# Mutating an antibody Fv against Clostridium Veg protein

The surface covered by this antibody Fv, on the Veg protein of Clostridium, took in a short stretch of helix, several strands and neighbouring loops, mixing charged side chains with hydrophobic ones. All structures and binding outcomes here were computed, and none was measured experimentally.

Target sequence: MELNKTIATIKKDIQNHLGEKVTLKANGGRKKILVNDGVIESVHPSIFVVRLENDTQRTVTYSYSDVLTKTVLLYYPV

Starting Fv: VH: QVQLQESGPGLVKPSETLSLTCAVSGYSISSPIFWGWIRQPPGKGLEWIGSIYYNGITKYNPSLKSRVTISVDTSKNQFSLKLSSVTAADTAVYYCAGIEIVYLSVENWGQGTLVTVSS VL: QSVLTQPPSVSAAPGQKVTISCSGSSSNIGRYSVSWYQQLPGTAPKRLIYDNNKRSSGIPDRFSGSKSGTSATLGITGLQTGDEADYYCGTSESGARLVFGGGTKLEIK

Backbone model:
């Protein structure tokens, strides 16, 4: 049901995958899709941090709203 | 320099609970890595028991899951293992471990402590 | 009955080279990074290799790792008597679960 998709639900799902590998697909601008592999390193009240697998000195940060609006899509390799 | 040191009783009676603590120095227990327990029966290979992340989320080996509890004490910079209902099959050297999150490799090992399950 | 399969033992003379194989599946080695650990007699394991082929700090370049498909290999050249140890491969499965090979005893003859 569409009513199950809330910020709280998205945050809980991401919290349950802390420390786990994730693939991020995000709109990169100019009609380009960015794909990154990383690990969900930490969660915060309105954002989460992903440490990139291909460059472990780098992190990317997205809001839970970015997930809700499908600005970024998360895929877990289960 | 990160150091891990196991402590706890070396002898546990069958059916009782095995309880170990790992003291972490040179690194914060609240860091975003997995703190884990790995055991090795005498003369045998390594078996991952489980891990805990800084937020309290635990991951357990499915074969041991019903008997395992891993917890963290941030005030003491320690984490612990409880393994209930032990038998002779649980006799092993127990290692605490620091497991980095990107590749899930064990970067740091404790020295290990032998726990014998015997009457 | 380890999740990852390694030969039980390998042997070679000082100065020679050996390889130690590690066979897994699409759900572990085929998807996740491989690490290698050395356990000298009476000691805790030590990480030699992570991310398939990267050496840990202080590990000499005569230790190398590689991965192809669902298998991984540890290579050791210029064997020394101090290399006599048990060697374990490790990787992960989904859910941040760790799995290890059964170990390979390296004998230097």
């Amino acid at each position: 049901m569409e009513l199950n998709k809330t910020i709280a639900t998205i945050k809980k799902d991401i919290q349950n995958h802390l420390g786990e590998k994730v693939t991020l697909k995000a709109n990169g601008g100019r009609k380009k899709i960015l794909v990154n592999d990383g690990v969900i390193e930490s969660v915060h009240p309105s954002i989460f941090v992903v440490r990139l697998e291909n460059d472990t000195q780098r992190t990317v940060t997205y809001s839970y709203s970015d997930v809700l609006t499908k600005t970024v899509l998360l895929y877990y390799p289960v | 320099q990160v150091q891990l040191q196991e402590s706890g009783p070396g002898l546990v009676k069958p059916s009782e609970t095995l309880s170990l603590t790992c003291a972490v120095s040179g690194y914060s227990i609240s860091s975003p890595i997995f703190w884990g327990w790995i055991r090795q029966p005498p003369g045998k290979g390594l078996e991952w028991i489980g891990s805990i992340y800084y937020n309290g989320i635990t991951k357990y080996n499915p074969s041991l899951k019903s008997r395992v509890t891993i917890s963290v004490d941030t005030s003491k910079n320690q984490f612990s293992l409880k393994l209930s209902s032990v038998t002779a099959a649980d006799t092993a050297v127990y290692y605490c471990a620091g497991i980095e999150i990107v590749y899930l490799s064990v970067e740091n090992w404790g020295q290990g402590t032998l726990v014998t399950v015997s009457s | 009955q380890s999740v990852l399969t390694q030969p039980p033992s390998v042997s070679a003379a000082p100065g020679q080279k050996v390889t130690i194989s590690c066979s897994g599946s699409s759900s572990n080695i085929g998807r996740y990074s491989v690490s290698w650990y050395q356990q000298l007699p009476g000691t805790a394991p030590k990480r030699l290799i992570y991310d398939n082929n990267k050496r840990s700090s202080g590990i000499p370049d005569r230790f190398s790792g590689s991965k192809s498909g669902t298998s991984a290999t540890l290579g050791i050249t210029g064997l020394q008597t101090g290399d006599e140890a048990d060697y374990y491969c490790g990787t992960s499965e989904s859910g941040a679960r760790l799995v290890f090979g059964g170990g390979t005893k390296l004998e230097i003859k």

Numbering is sequential along each chain, not by an antibody scheme. Binder residues are labelled VH or VL, and unlabelled residues belong to the target. Each variant was built on and compared with the parent sequence, meaning the best design up to that point.

## VH p.Ile101Thr

The VH p.Ile101Thr variant was predicted to be a far worse binder than the parent sequence. VH Ile101, in CDR-H3, had rested against Val39 and Glu41 on a target strand. With threonine, the Fv could not be placed reliably on the target. Threonine keeps the beta branch but is smaller and polar, so the site probably needed the fuller hydrocarbon surface.

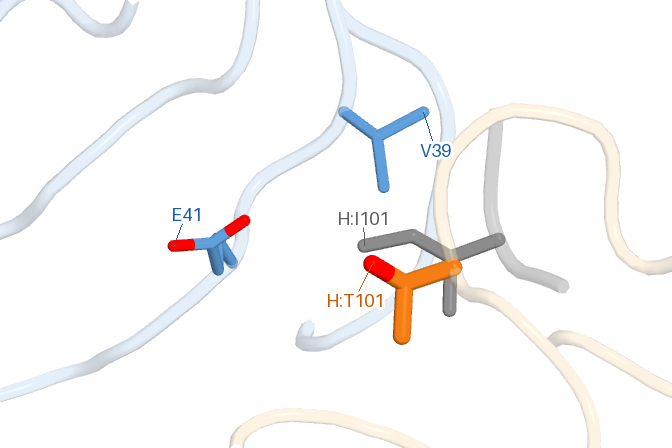
VH p.Ile101Thr near Val39 and Glu41, with the old side chain in gray, the new one in orange and target residues in blue. Each close-up shows one of several predicted models, with close polar atoms joined by dashes; some don't hold up in repeat predictions, and the text doesn't count them.

## VH p.Tyr54Val, p.Asn55Trp and p.Tyr103Asp

This set outperformed the parent sequence in predicted binding and was carried forward. In CDR-H2, VH Asn55 had touched Leu18, whereas the larger tryptophan lay against Gln15, Val43 and His44. VH Tyr54 and VH Tyr103 had contacted Ser42 and Thr56 respectively, but neither replacement made a lasting contact.

The pose also shifted. VH Phe34 and VH Ile57 gained Leu18, and the latter also reached Gln15. VH Pro32 left Glu41, while VH Tyr53 lost Gly19 and its hydrogen bond to the Glu41 backbone. Better burial of hydrophobic Leu18 may have helped, but no single mutation could be credited.

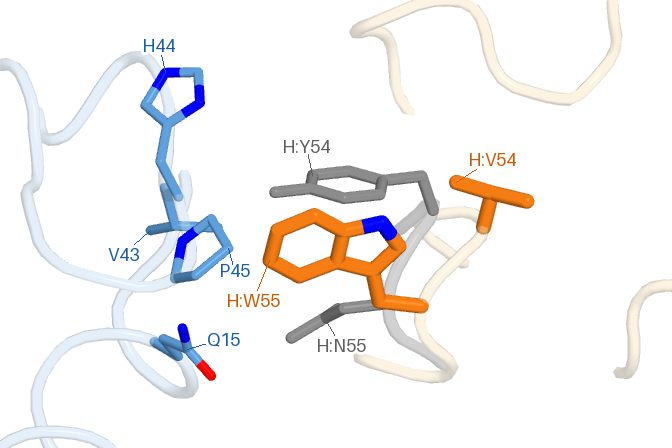
VH p.Asn55Trp and p.Tyr54Val near Gln15, Val43, His44 and Pro45, with the old binder laid onto the new pose.

## VH p.Pro32Asn

With VH p.Pro32Asn applied, predicted binding was enhanced, and the mutation was kept. The CDR-H1 proline no longer had a steady partner, whereas asparagine hydrogen-bonded to the Glu41 backbone. Proline has no hydrogen-bond donor, so the new amide probably helped by satisfying exposed strand backbone.

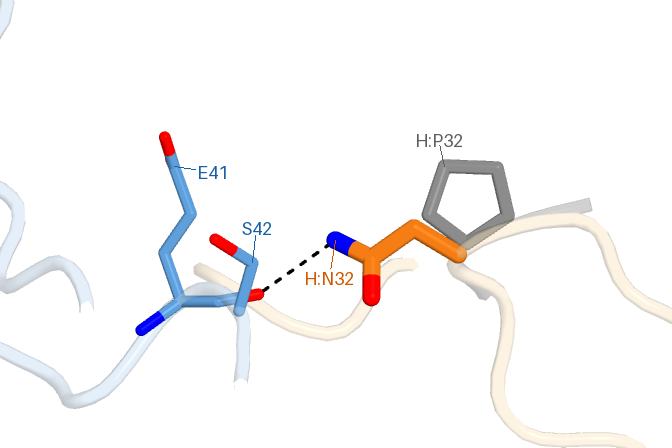
VH p.Pro32Asn beside Glu41 and Ser42.

## VH p.Trp55Asn, VH p.Asp103Tyr and VL p.Tyr32Arg

This variant was predicted to bind better than the parent sequence and replaced it. Both VH mutations restored starting residues. VH Asn55 only grazed Gln15 and Val43, giving up the tryptophan's packing, and VH Tyr103 stayed clear of the target like the aspartate before it. In CDR-L1, VL Arg32 lay against Lys21, as the tyrosine had.

Elsewhere, the VL Gly95 backbone gained a hydrogen bond to Glu20, VH Phe34 lost Gly19, and VH Lys59 lost its bond to the Leu18 backbone. These contacts did not readily explain the gain, though the tryptophan was evidently dispensable.

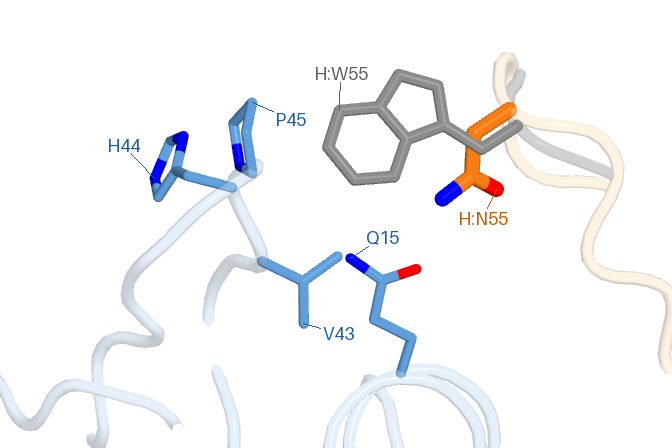
VH p.Trp55Asn near Gln15, Val43, His44 and Pro45.

## VH p.Val102Phe

VH p.Val102Phe outperformed the parent sequence in the predictions and was retained. The CDR-H3 valine had touched Glu41 and Arg51, and phenylalanine extended that footprint to Val39 and Thr56. A flat ring can cover the aliphatic stems of charged residues and interact favorably with arginine, which plausibly suited this patch.

VH Phe34 also regained Gly19, VH Lys59 recovered its Leu18 backbone bond, and VH Asn55 hydrogen-bonded to Gln15. The bond from VL Gly95 to Glu20 disappeared.

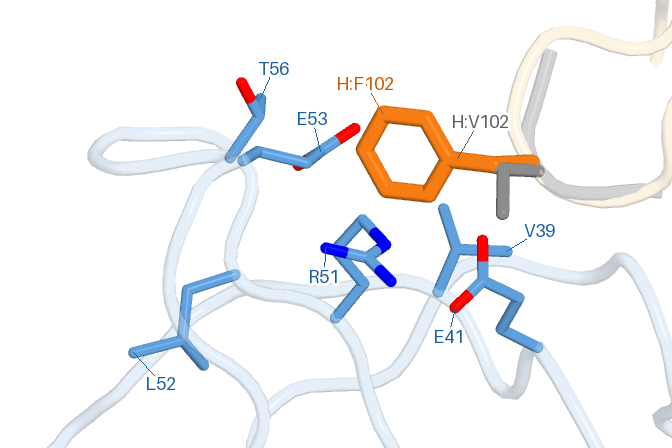
VH p.Val102Phe among Val39, Glu41, Arg51, Glu53 and Thr56.

## VH p.Tyr53Leu, VH p.Ile101Leu and VL p.Arg32Glu

With these mutations applied, predicted binding fell sharply, and they were dropped. In the parent, VH Tyr53 and VH Ile101 both met Leu18, the isoleucine also touched Glu41, and VL Arg32 lay on Lys21. The variant had no dependable pose. Glutamate might have been expected to suit a lysine, but any benefit was possibly outweighed by reshaping the packing around Leu18.

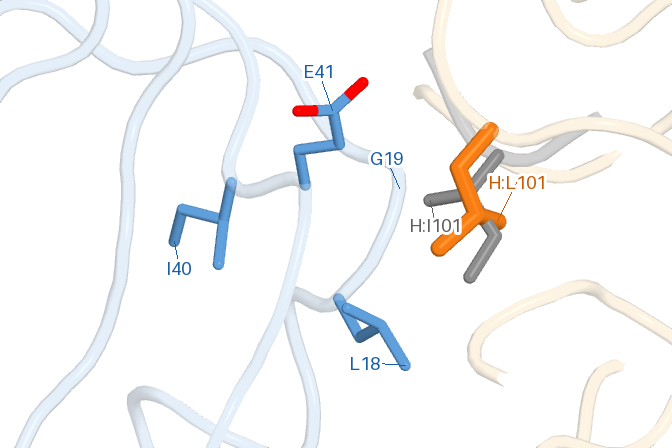
VH p.Ile101Leu near Leu18, Gly19, Ile40 and Glu41, overlaid on the parent's pose.

## VH p.Phe34Val, VL p.Ser94Trp and VL p.Ala96Leu

This variant was modelled as a far worse binder than the parent sequence, with no trustworthy placement. VH Phe34 had covered Leu18 and Gly19. In CDR-L3, VL Ser94 had only brushed Val78, and VL Ala96 had skimmed Leu18, Gly19 and Glu20. Removing the ring may have left a gap, or the larger VL residues may have crowded the target.

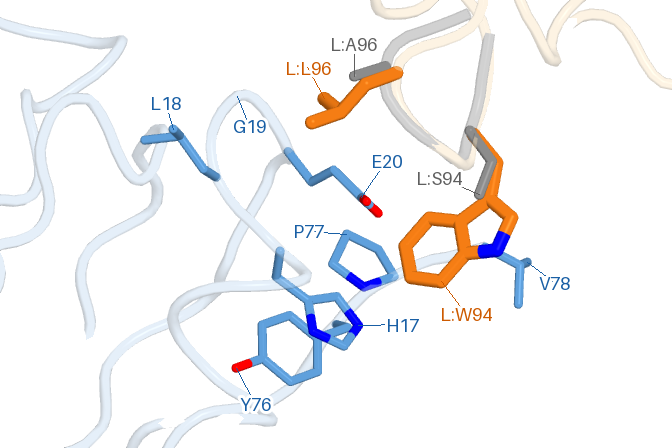
VL p.Ala96Leu and p.Ser94Trp near Leu18, Gly19, Glu20 and Val78, overlaid on the parent's pose.

## VH p.Lys59Arg, VH p.Phe102Val and VL p.Arg32Tyr

This set fell far below the parent sequence in predicted binding. In CDR-H2, VH Arg59 preserved the lysine's salt bridge with Glu20 and its hydrogen bonds to the Asn16 and Leu18 backbone. VL Tyr32 still met Lys21, which VL Arg31 now also contacted. However, VH Val102 kept only Glu41 and Arg51, VH Asn55 lost its Gln15 bond, and VH Ile57 left Leu18. Undoing the beneficial phenylalanine probably contributed, although the other mutations may have shared the cost.

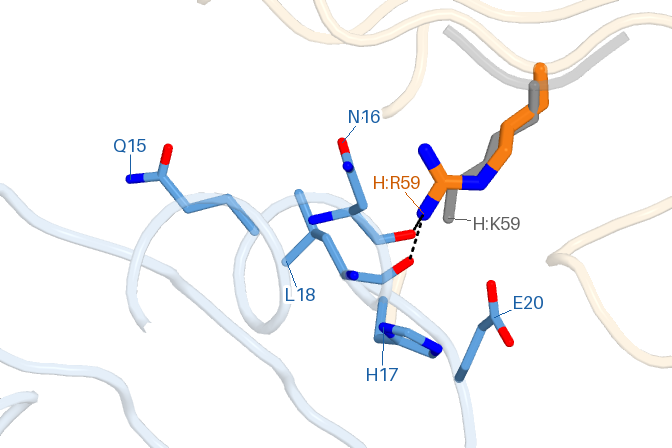
VH p.Lys59Arg beside Asn16, Leu18 and Glu20.

## VH p.Phe34Tyr, p.Tyr53Glu and p.Ile101Val

With these mutations applied, binding was predicted to be greatly reduced, and no convincing pose emerged. All three original residues had touched Leu18, with VH Phe34 also on Gly19 and VH Ile101 on Glu41. Adding a hydroxyl and a negative charge while shortening the isoleucine plausibly spoiled this hydrophobic cluster, but the effects could not be separated.

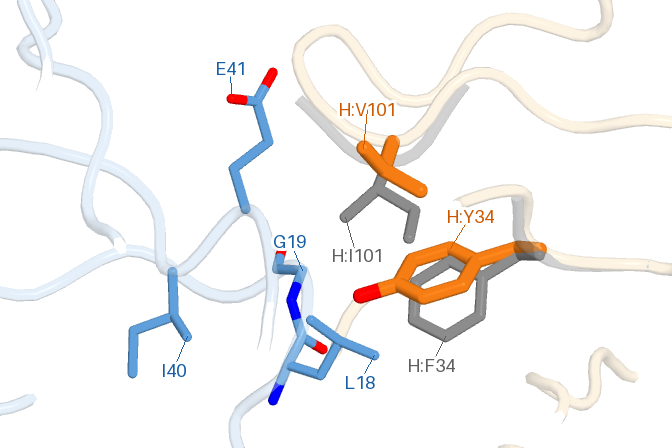
VH p.Ile101Val and p.Phe34Tyr near Leu18, Gly19, Ile40 and Glu41, overlaid on the parent's pose.

## VH p.Phe102Gln

The VH p.Phe102Gln variant was predicted to be a worse binder than the parent sequence. Glutamine retained Arg51 but let go of Val39, Glu41 and Thr56. VH Lys59 lost its Leu18 backbone bond, while VL Gly95 regained Glu20. A flexible polar chain apparently could not replace the ring's broad coverage.

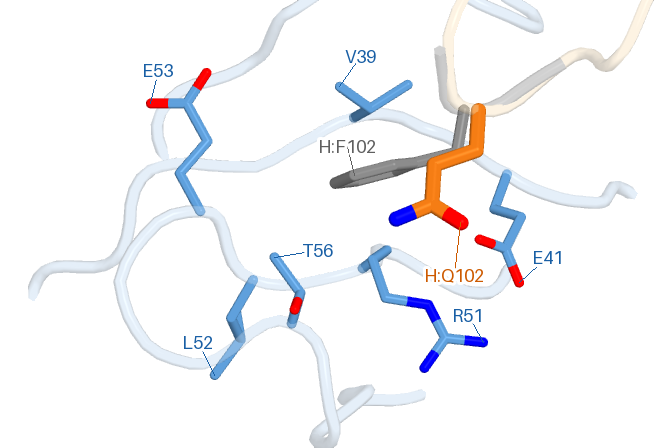
VH p.Phe102Gln among Val39, Glu41, Arg51, Glu53 and Thr56.

## VH p.Phe34Ser, p.Ile57Ser and p.Phe102Ile

This set badly underperformed the parent sequence in predicted binding, leaving the pose uncertain. The serines removed the hydrophobic side chains that VH Phe34 had laid on Leu18 and Gly19, and VH Ile57 on Gln15 and Leu18. The ring over Val39 and Arg51 went too. With both patches altered, the variant said little about VH Ile102 alone.

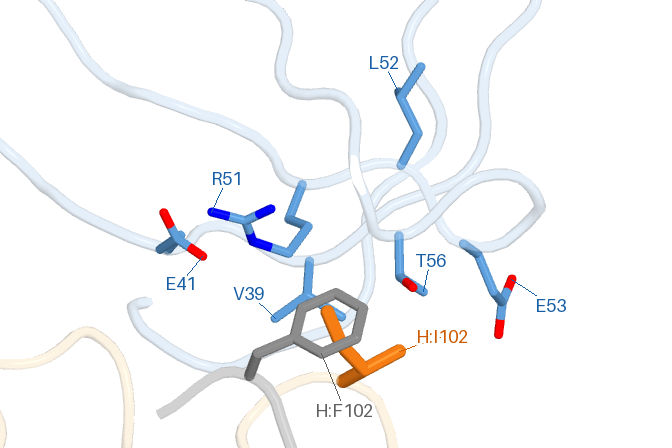
VH p.Phe102Ile among Val39, Glu41, Arg51, Glu53 and Thr56.

## VH p.Ile101Tyr

With VH p.Ile101Tyr applied, predicted binding dropped steeply, and the Fv found no reliable position. The isoleucine had sat against Leu18 and Glu41, where tyrosine was probably too bulky. Together with the threonine result, this suggested a snug site requiring a medium-sized nonpolar side chain.

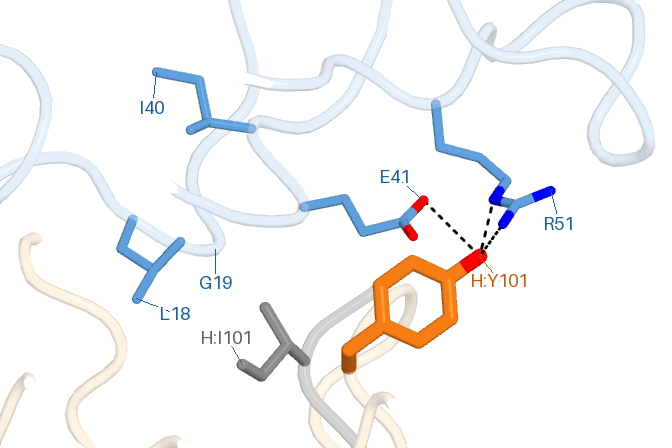
VH p.Ile101Tyr near Leu18, Gly19, Ile40, Glu41 and Arg51.

## VH p.Ile57Arg, VH p.Ile101Leu and VL p.Arg31Ser

This variant was predicted to be a far worse binder than the parent sequence and could not be placed with confidence. Both VH isoleucines had contacted Leu18. VL Arg31 had hydrogen-bonded to Lys21 through its own backbone, and also to the backbone of Val78. A charge beside Leu18, altered branching at VH position 101 or the lost VL arginine could each have been responsible.

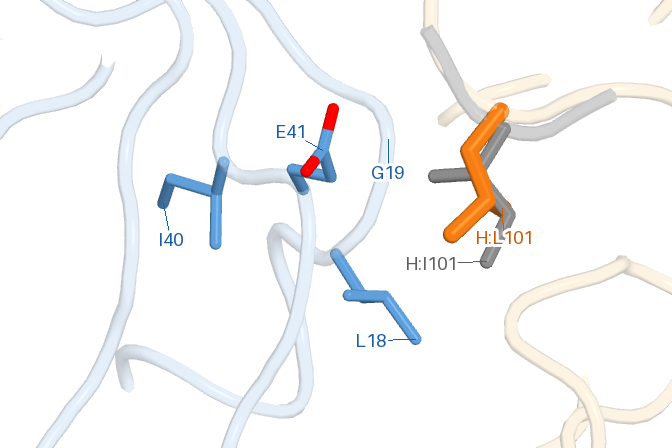
VH p.Ile101Leu near Leu18, Gly19, Ile40 and Glu41.

## VH p.Phe102Ser

VH p.Phe102Ser underperformed the parent sequence in the predictions. Serine touched and hydrogen-bonded to Glu41 but could not reach Val39, Arg51 or Thr56, and VH Lys59 again lost its Leu18 backbone bond. An exposed hydrogen bond, which competes with water, seemed poor compensation for the lost packing.

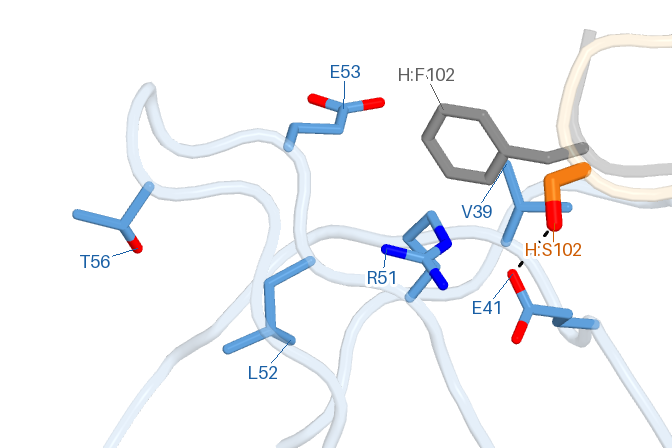
VH p.Phe102Ser among Val39, Glu41, Arg51, Glu53 and Thr56.

## VH p.Asn55Trp, VH p.Lys59Gln and VL p.Ala96Arg

With these mutations applied, predicted binding was much reduced, and no credible pose remained. VH Asn55 had bonded to Gln15, and VH Lys59 to Glu20 and the nearby backbone. Neutral glutamine cannot form that salt bridge, while arginine may have been too large where VL Ala96 had lightly met Leu18, Gly19 and Glu20. These seemed likelier causes than the tryptophan, which an earlier parent had accommodated.

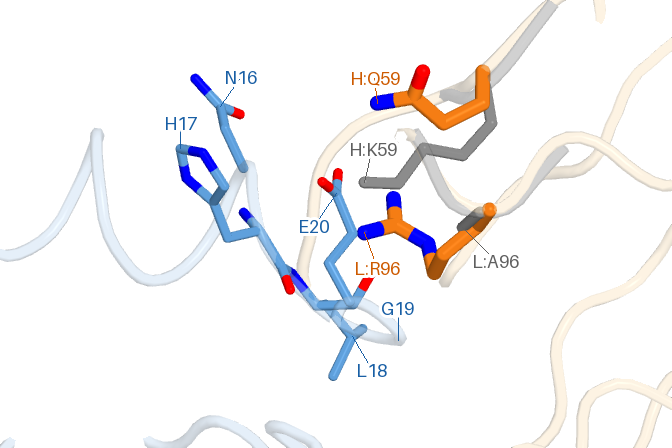
VL p.Ala96Arg and VH p.Lys59Gln near Asn16, Leu18, Gly19 and Glu20, overlaid on the parent's pose.

## VH p.Tyr53Phe

The VH p.Tyr53Phe variant was predicted to bind about as well as the parent sequence, which stayed in place. Phenylalanine kept the Leu18 contact and added Val43. The hydroxyl therefore appeared unnecessary in this pose.

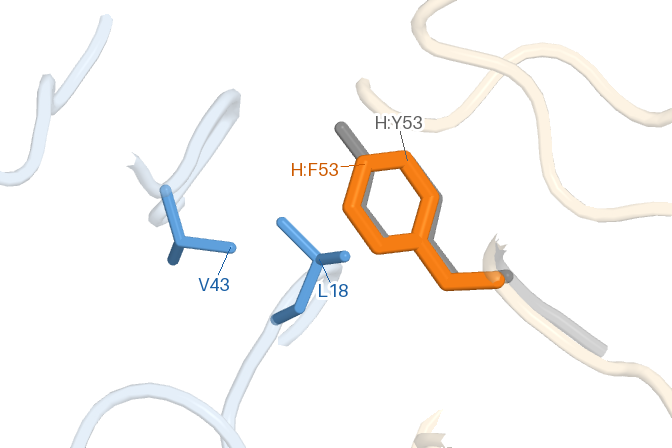
VH p.Tyr53Phe beside Leu18 and Val43.

## What the predictions favored on this target

The best design carried VH p.Pro32Asn, p.Tyr54Val and p.Val102Phe, plus VL p.Tyr32Arg. It had a confidently modelled interface and was predicted to bind far better than the starting Fv.

Final Fv: VH: QVQLQESGPGLVKPSETLSLTCAVSGYSISSNIFWGWIRQPPGKGLEWIGSIYVNGITKYNPSLKSRVTISVDTSKNQFSLKLSSVTAADTAVYYCAGIEIFYLSVENWGQGTLVTVSS VL: QSVLTQPPSVSAAPGQKVTISCSGSSSNIGRRSVSWYQQLPGTAPKRLIYDNNKRSSGIPDRFSGSKSGTSATLGITGLQTGDEADYYCGTSESGARLVFGGGTKLEIK

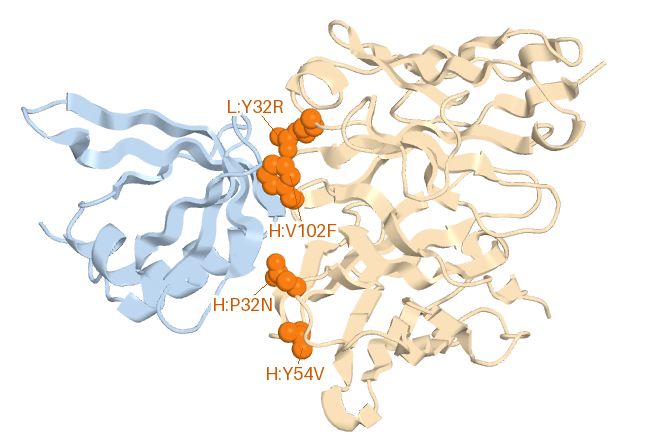
The whole final complex, with the target in pale blue, the binder in pale orange and side chains that differ from the start as orange spheres.

The predictions favored a hydrophobic cluster around Leu18, made of VH Phe34, VH Ile57, VH Ile101 and either tyrosine or phenylalanine at VH position 53. Beside it, they favored the VH Phe102 ring across Val39, Glu41, Arg51 and Thr56, and the VH Asn32 amide on the Glu41 backbone.

Other contacts completed the modelled interface: VH Lys59 with Glu20 and the nearby backbone, VH Asn55 with Gln15, VL Arg31 with Lys21 and Val78, and VL Arg32 with Lys21. Their individual importance was never isolated.

The clearest things to avoid were a smaller polar or bulky aromatic replacement for VH Ile101, and a small or polar replacement for VH Phe102. Making the Leu18 cluster more polar, removing the charge at VH position 59 and enlarging VL Ala96 were also predicted to fare poorly, though only alongside other mutations.